# Nanobody mutations against 3-hydroxylacyl-ACP dehydratase

The target was 3-hydroxylacyl-ACP dehydratase from Pseudomonadota.

Target sequence: MCLLDMVELWSKSEIVCRTSSHRFPDNPLRANGALGIGNGIEYAAQAMAVHGALLADQDETPAVGYLTSVRDVHWQRTRLDDISSDLTIRAERISGNNINILYNFAVLAEGATLLTGRASVMLNTENL

Starting nanobody, numbered sequentially along its chain: QVQLVESGGGLVQPGGSLRLSCAASGFTSSIIATGWYRQAPGKQRELVARFVRGGITNYADSVKGRFTISGDNAKNTVYLQMNSLKPEDTAVYYCNALSLSADGPYSVYRYWGQGTQVTVSS

In silico complex, binder last:
């Protein structure tokens, strides 16, 4: 399931997405009727995948991405499903090459930071 | 099963206009971006215009101000209005769709149409 509703902006170094899917009762990430804050990492991972695909401006095969590490995770809430406004998902590329990419990510609502962290992504492109 | 169907190609004189359409069907996952690529003989396929979910558009420098992409997310249809056509715009134009699969580890798939010929010639 695509958790993201839209791309608000993107550039070489960042992507910003918006979503309302955290409020959907049938969201597949819910456990016991709630969407825990840790699922914000899943939202960020999808934003990073979209960013990588948009940056890959060529017509070759799609890149398969792996989230290889997540670190420095901080949060201000325990759950997402009770937030009435849309979520903003931001991912900023810090460093990397065409194979290994480091991102800062954030999940926000109404300008307030709910979750932040740093993630490493490895792309399964032709390994050269 | 996924289908992208292009229409609107043809022969036109320099300075003329064409409108390409691409109808997408059979997608079970979210379409993130749709767009147009072109390939002239002896050249690599290149991005012409992209319509990103949410309304963002991107254009190749060579077509900015002459081409306009638009889309209707509800109909999974993308249009390319091509004005002030030049001989260097001659190419096969391919519709493309970018779809996100939530399969871990987050695969992104590209789908292609069969192409429609645009020829700009006196």
């Amino acid at each position: 399931m695509c958790l993201l509703d839209m791309v608000e902006l993107w550039s070489k170094s960042e992507i910003v997405c918006r979503t309302s899917s955290h409020r959907f009762p049938d969201n597949p990430l819910r456990a016991n009727g709630a969407l825990g804050i840790g699922n914000g990492i899943e939202y960020a991972a999808q934003a990073m995948a979209v960013h990588g695909a948009l940056l890959a401006d060529q017509d070759e095969t799609p890149a398969v991405g792996y989230l290889t590490s997540v670190r420095d995770v901080h949060w201000q809430r325990t759950r997402l499903d009770d937030i009435s406004s849309d979520l903003t998902i931001r991912a900023e590329r810090i460093s990397g090459n065409n194979i290994n990419i480091l991102y800062n990510f954030a999940v926000l609502a109404e300008g307030a930071t709910l979750l932040t962290g740093r993630a490493s992504v490895m792309l399964n492109t032709e390994n050269l | 099963q996924v289908q992208l169907v292009e229409s609107g190609g043809g022969l036109v004189q320099p300075g003329g206009s064409l409108r390409l359409s691409c109808a997408a069907s059979g997608f079970t996952s979210s379409i993130i971006a749709t767009g147009w690529y072109r390939q002239a003989p002896g050249k690599q396929r290149e991005l012409v215009a992209r319509f990103v979910r949410g309304g963002i558009t991107n254009y190749a420098d060579s077509v900015k101000g002459r081409f306009t992409i638009s889309g209707d997310n509800a109909k999974n249809t993308v249009y390319l209005q091509m004005n002030s056509l030049k001989p260097e715009d001659t190419a096969v134009y391919y519709c493309n769709a970018l779809s996100l699969s939530a399969d871990g580890p987050y695969s992104v798939y590209r789908y292609w149409g069969q192409g429609t010929q645009v020829t700009v010639s006196s």

All structures and changes in binding described here came from a computational model that judged predicted interfaces, and none was measured.

## 1. G54Y

G54Y, in CDR2, gave a much poorer predicted binder than the reference, meaning the best design so far, here the starting nanobody. Glycine had only grazed target M6 and V7, and the mutant could not be placed reliably on the target. Tyrosine may have been too bulky, or the loop may have needed glycine's backbone freedom.

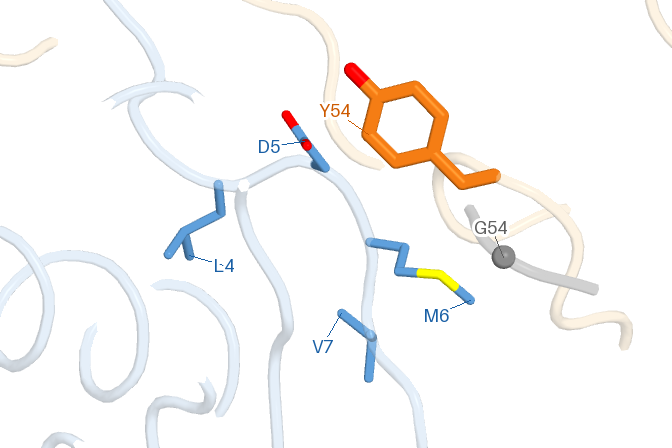
G54Y near target L4, D5, M6 and V7, with the old side chain in gray, the new one in orange and target residues in blue. Each close-up shows one of several predicted models, with close polar atoms joined by dashes; a bond that most other predictions lack is treated as absent in the text.

## 2. R50N

With R50N, also in CDR2, predicted affinity fell sharply. Arginine had formed a salt bridge with target D57, whereas the mutant had no dependable bound structure. Asparagine is shorter and uncharged, so losing that charge pair was a likely cause.

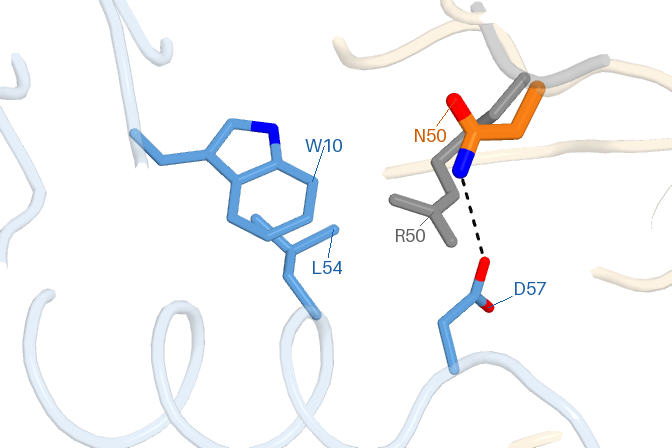
R50N with target W10, L54 and D57.

## 3. I32V

I32V, in CDR1, left predicted binding about the same. Valine rested against V50 on the target helix, as isoleucine had, although binder R53 lost its packing with target D5. A slightly smaller hydrophobic side chain appeared sufficient, but the reference stayed as it was.

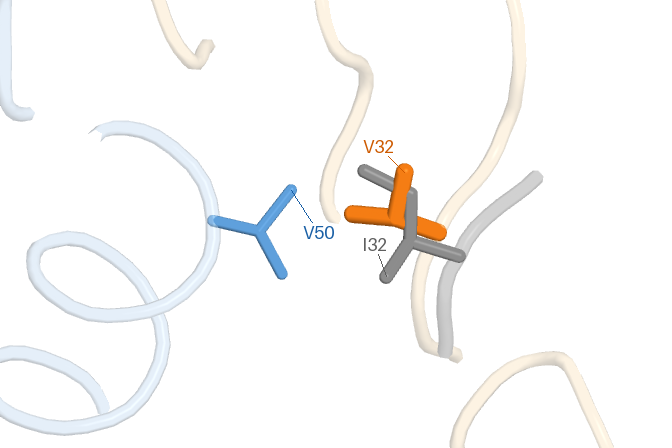
I32V beside target V50.

## 4. A102T/R110V

The CDR3 pair A102T/R110V made the modelled interaction far weaker. In the reference, A102 had touched target M1 and R110 had hydrogen-bonded to the backbone of target A56. No trustworthy complex emerged for the mutant. A valine side chain cannot make that bond, but the threonine could also have been responsible.

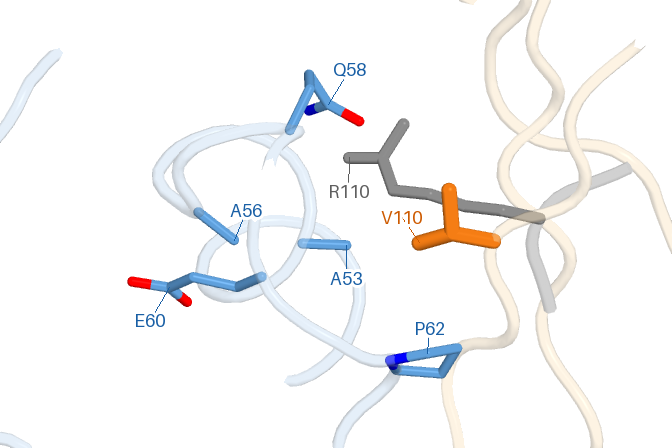
R110V with target A53, A56, Q58, E60 and P62.

## 5. G104N

G104N, in CDR3, strengthened the modelled interaction and became the reference. Glycine had made no lasting contact, while asparagine hydrogen-bonded to the backbone of target G65. An amide suits exposed backbone because it can both donate and accept hydrogen bonds.

Other contacts shifted too. Binder Y106 gained target G65 and L67 but left Q46, and binder R50 reached target W10. Binder A102 and P105 lost target M1 and Y66, respectively. The benefit may have come from the new bond, the rearrangement or both.

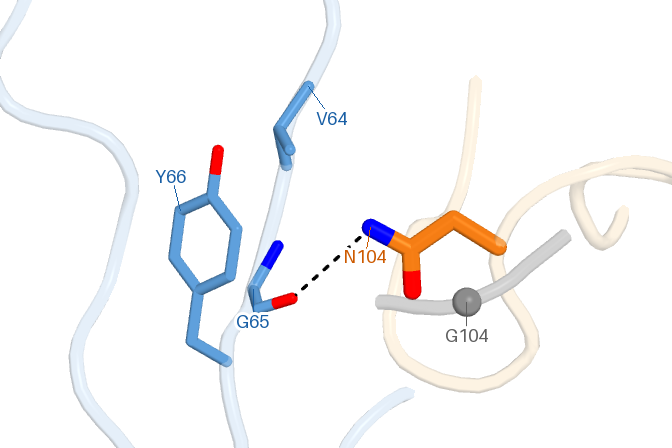
G104N with target V64, G65 and Y66.

## 6. R53A

Predicted binding was much weaker with R53A, in CDR2. Arginine had lain against target D5 and hydrogen-bonded to its backbone. Alanine lost these interactions and kept only the main-chain hydrogen bond with target V7, while binder S107 parted from target V64. The long, hydrogen-bonding side chain therefore seemed important at this target strand.

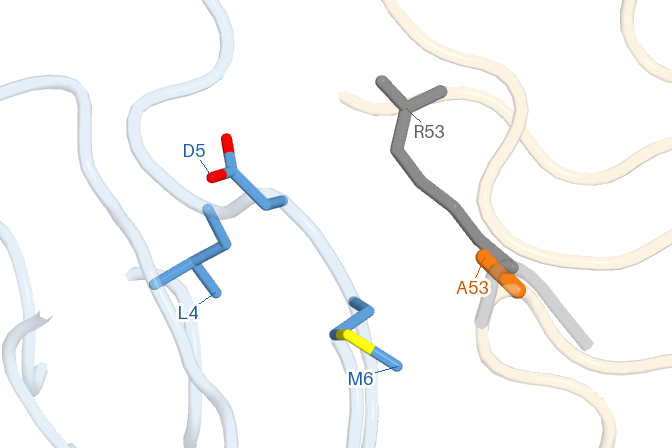
R53A with target L4, D5 and M6.

## 7. G54N/V108P

G54N/V108P, spanning CDR2 and CDR3, was computed to be strongly unfavorable. N54 gained a hydrogen bond to the backbone of target D5 and contact with M6, and binder V52 met target L54. However, binder R53 lost its main-chain bond with target V7, and binder R50 left target W10.

V108 had touched target A49 and A53 and made a main-chain bond with A63. Proline, which has no backbone NH, lost that bond and sat against target A53 and P62. Disrupted backbone pairing plausibly outweighed the gains, though neither mutation could be blamed alone.

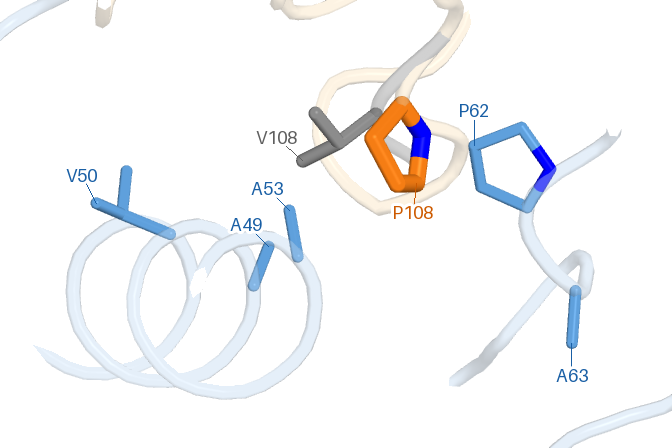
V108P with target A49, V50, A53, P62 and A63.

## 8. I32N/R110N

Predicted affinity dropped steeply for I32N/R110N, in CDR1 and CDR3. I32 had covered target V50, and R110 had hydrogen-bonded to the backbone of target A53 and A56 while touching D57. The mutant's position on the target was uncertain. Either a polar amide beside V50 or the loss of arginine's reach could have accounted for the result.

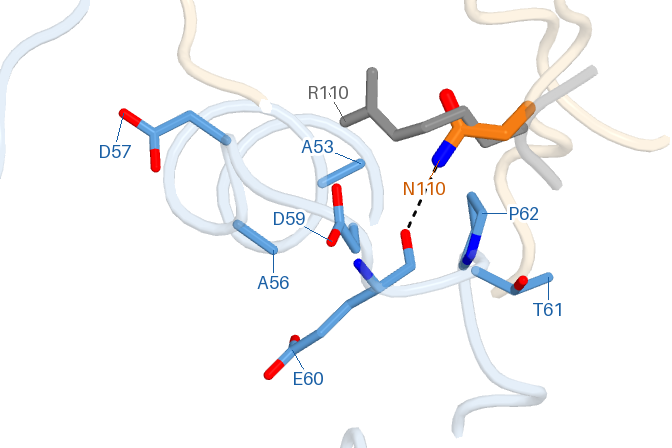
R110N with target A53, A56, D57, D59, E60, T61 and P62.

## 9. R50Y/L100D

R50Y/L100D, in CDR2 and CDR3, was a far poorer predicted binder. R50 had paired with target D57 and leaned on W10, while L100 had touched target C2. No reliable binding arrangement was found. The mutant both removed a salt bridge partner and put a charge at a nonpolar contact, and these effects could not be separated.

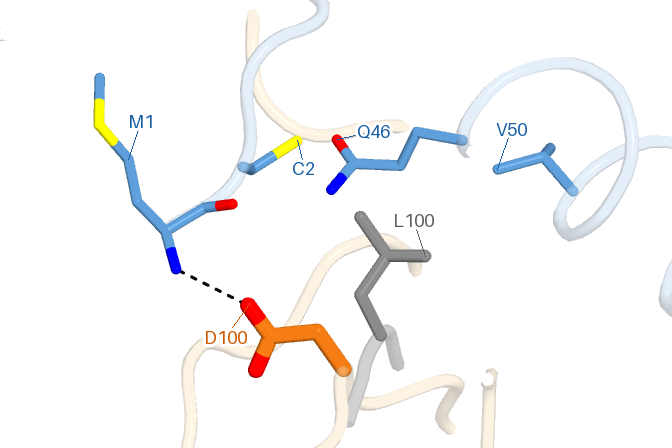
L100D with target M1, C2, Q46 and V50.

## 10. I32V

Tried on the reference carrying G104N, I32V again made no appreciable difference to predicted affinity. Valine preserved the contact with target V50, suggesting that isoleucine's extra carbon contributed little. The mutation was not kept.

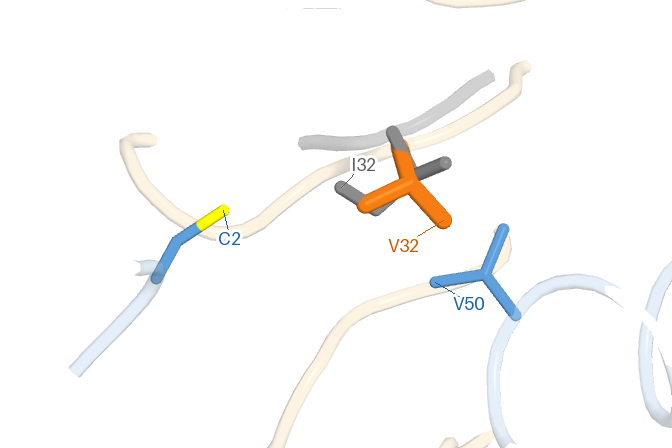
I32V with target C2 and V50.

## 11. I56F

The modelled interaction became much weaker with I56F, in CDR2. Isoleucine had fitted against V7 and L9 on the target strand, but phenylalanine contacted target W10 instead. Binder Y106 also lost a main-chain bond with target G65. The rigid ring probably fitted the strand less well than a branched aliphatic side chain.

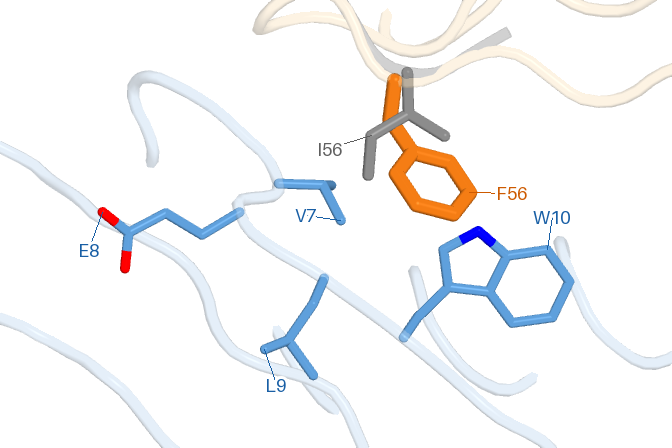
I56F with target V7, E8, L9 and W10.

## 12. I32T

I32T lowered predicted affinity. Threonine still touched target V50, so the contacts alone did not explain the loss. It resembles the tolerated valine in shape but has a hydroxyl in place of a methyl, which suggested a cost for polarity against this hydrophobic residue.

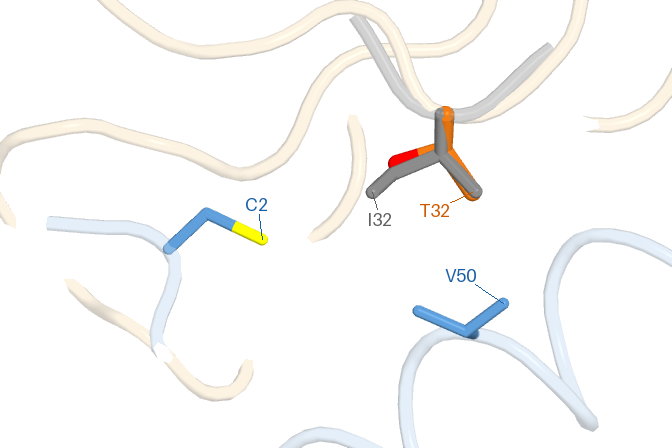
I32T with target C2 and V50.

## 13. Y109V

Predicted binding was essentially unchanged by Y109V, in CDR3, and the reference was retained. Tyrosine had touched target P62, whereas valine found no steady partner, and binder S107 lost target V64. These contacts apparently mattered little.

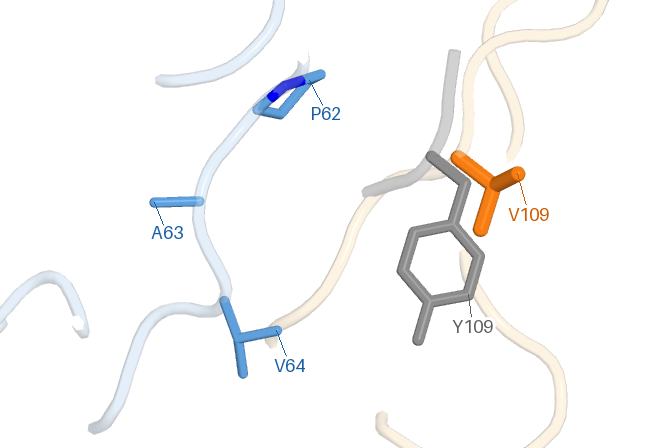
Y109V with target P62, A63 and V64.

## 14. S29F/I32W

The CDR1 mutant S29F/I32W was computed to be roughly neutral and was not carried forward. Position 29 made no persistent contact before or after. Tryptophan kept isoleucine's contact with target V50 and spread across C2, L4, D5, M6 and V7.

Binder Y37 and V52 gained target Q58 and L54, respectively, and binder A102 formed a main-chain bond with target M1. Binder L100, however, lost target C2. A broader contact surface did not by itself raise predicted affinity.

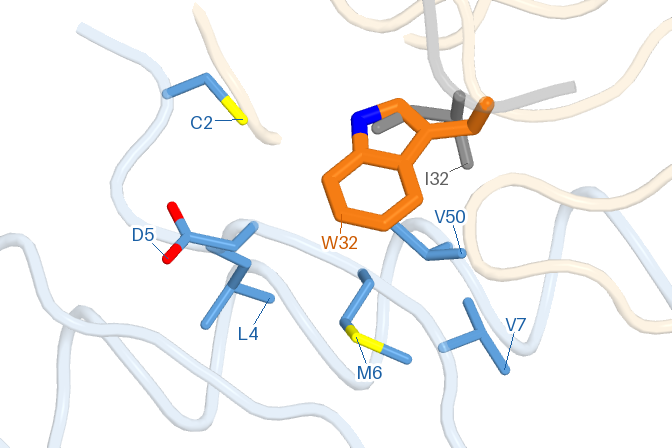
I32W with target C2, L4, D5, M6, V7 and V50.

## 15. L100F

L100F, in CDR3, gave stronger predicted binding and became the reference. Leucine had touched only target C2, while phenylalanine also reached Q46 and V50 on the helix. The larger ring probably filled the space between these residues more completely. The gain came even though binder Y106 lost its main-chain bond with target G65 and its packing against G65 and L67.

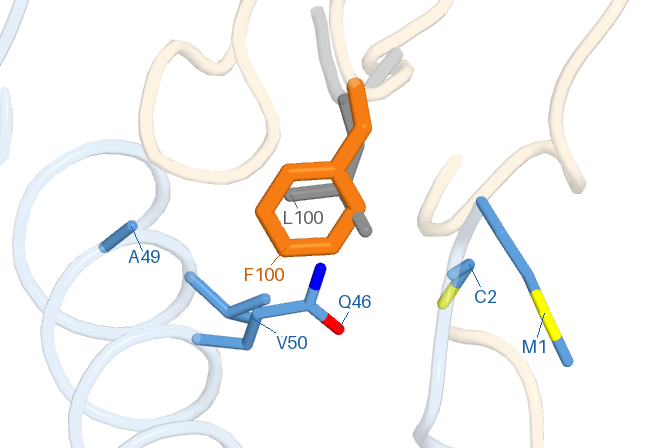
L100F with target M1, C2, Q46, A49 and V50.

## 16. I32V/I56L

Predicted affinity rose with I32V/I56L, in CDR1 and CDR2, and both mutations were kept. V32 still met target V50, and L56 lay along target V7, E8 and L9 just as I56 did in the reference. The new contacts came from binder R53, which reached target C2 and hydrogen-bonded to the backbone of L4.

The altered side-chain shapes may have let CDR2 settle more closely. I32V had been neutral in earlier backgrounds, but I56L was never tried alone, so the gain could be credited only to the pair.

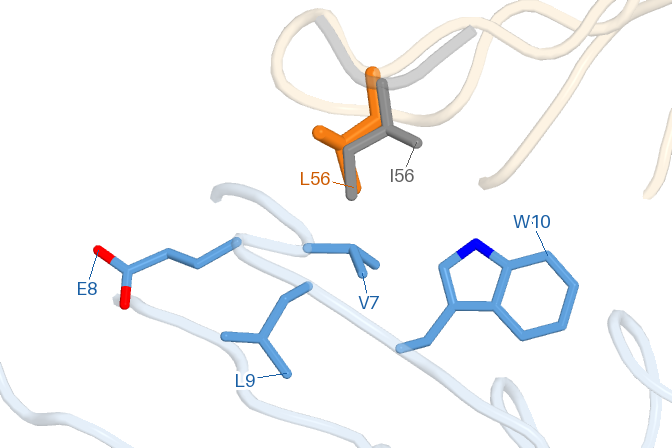
I56L with target V7, E8, L9 and W10.

## The final design and the target's preferences

The best design carried I32V/I56L/L100F/G104N. It was a much better predicted binder than the starting nanobody, and its interface was modelled with confidence.

Final sequence: QVQLVESGGGLVQPGGSLRLSCAASGFTSSIVATGWYRQAPGKQRELVARFVRGGLTNYADSVKGRFTISGDNAKNTVYLQMNSLKPEDTAVYYCNALSFSADNPYSVYRYWGQGTQVTVSS

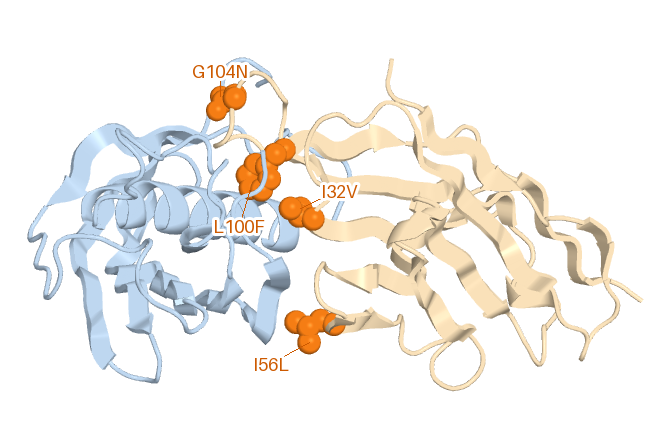
The final complex, with the target in pale blue, the binder in pale orange and side chains differing from the start as orange spheres.

Along the target strand from D5 to W10, the predictions favored arginine at binder position 53 for backbone hydrogen bonding and a branched aliphatic residue, finally leucine, at 56. Glycine was best left at 54. Arginine was also favored at 50, where it paired with target D57.

Against the target helix, they favored a nonpolar residue at binder position 32 and phenylalanine at 100, both meeting target V50. Binder L98 and V108 added hydrophobic contact around target A53, and Y106 hydrogen-bonded to target E42. R110 bonded to the backbone of target A56. None of these last four positions was tested alone. Asparagine was preferred to glycine at binder position 104, although its bond to target G65 was not among the final contacts, and position 109 tolerated a smaller residue.

Overall, the predictions favored hydrophobic cover on the helix and arginines reaching the neighboring carboxylate and backbone. They argued against shortening the arginines at binder positions 50 and 53, adding polarity at 32, or placing an aromatic ring at 54 or 56.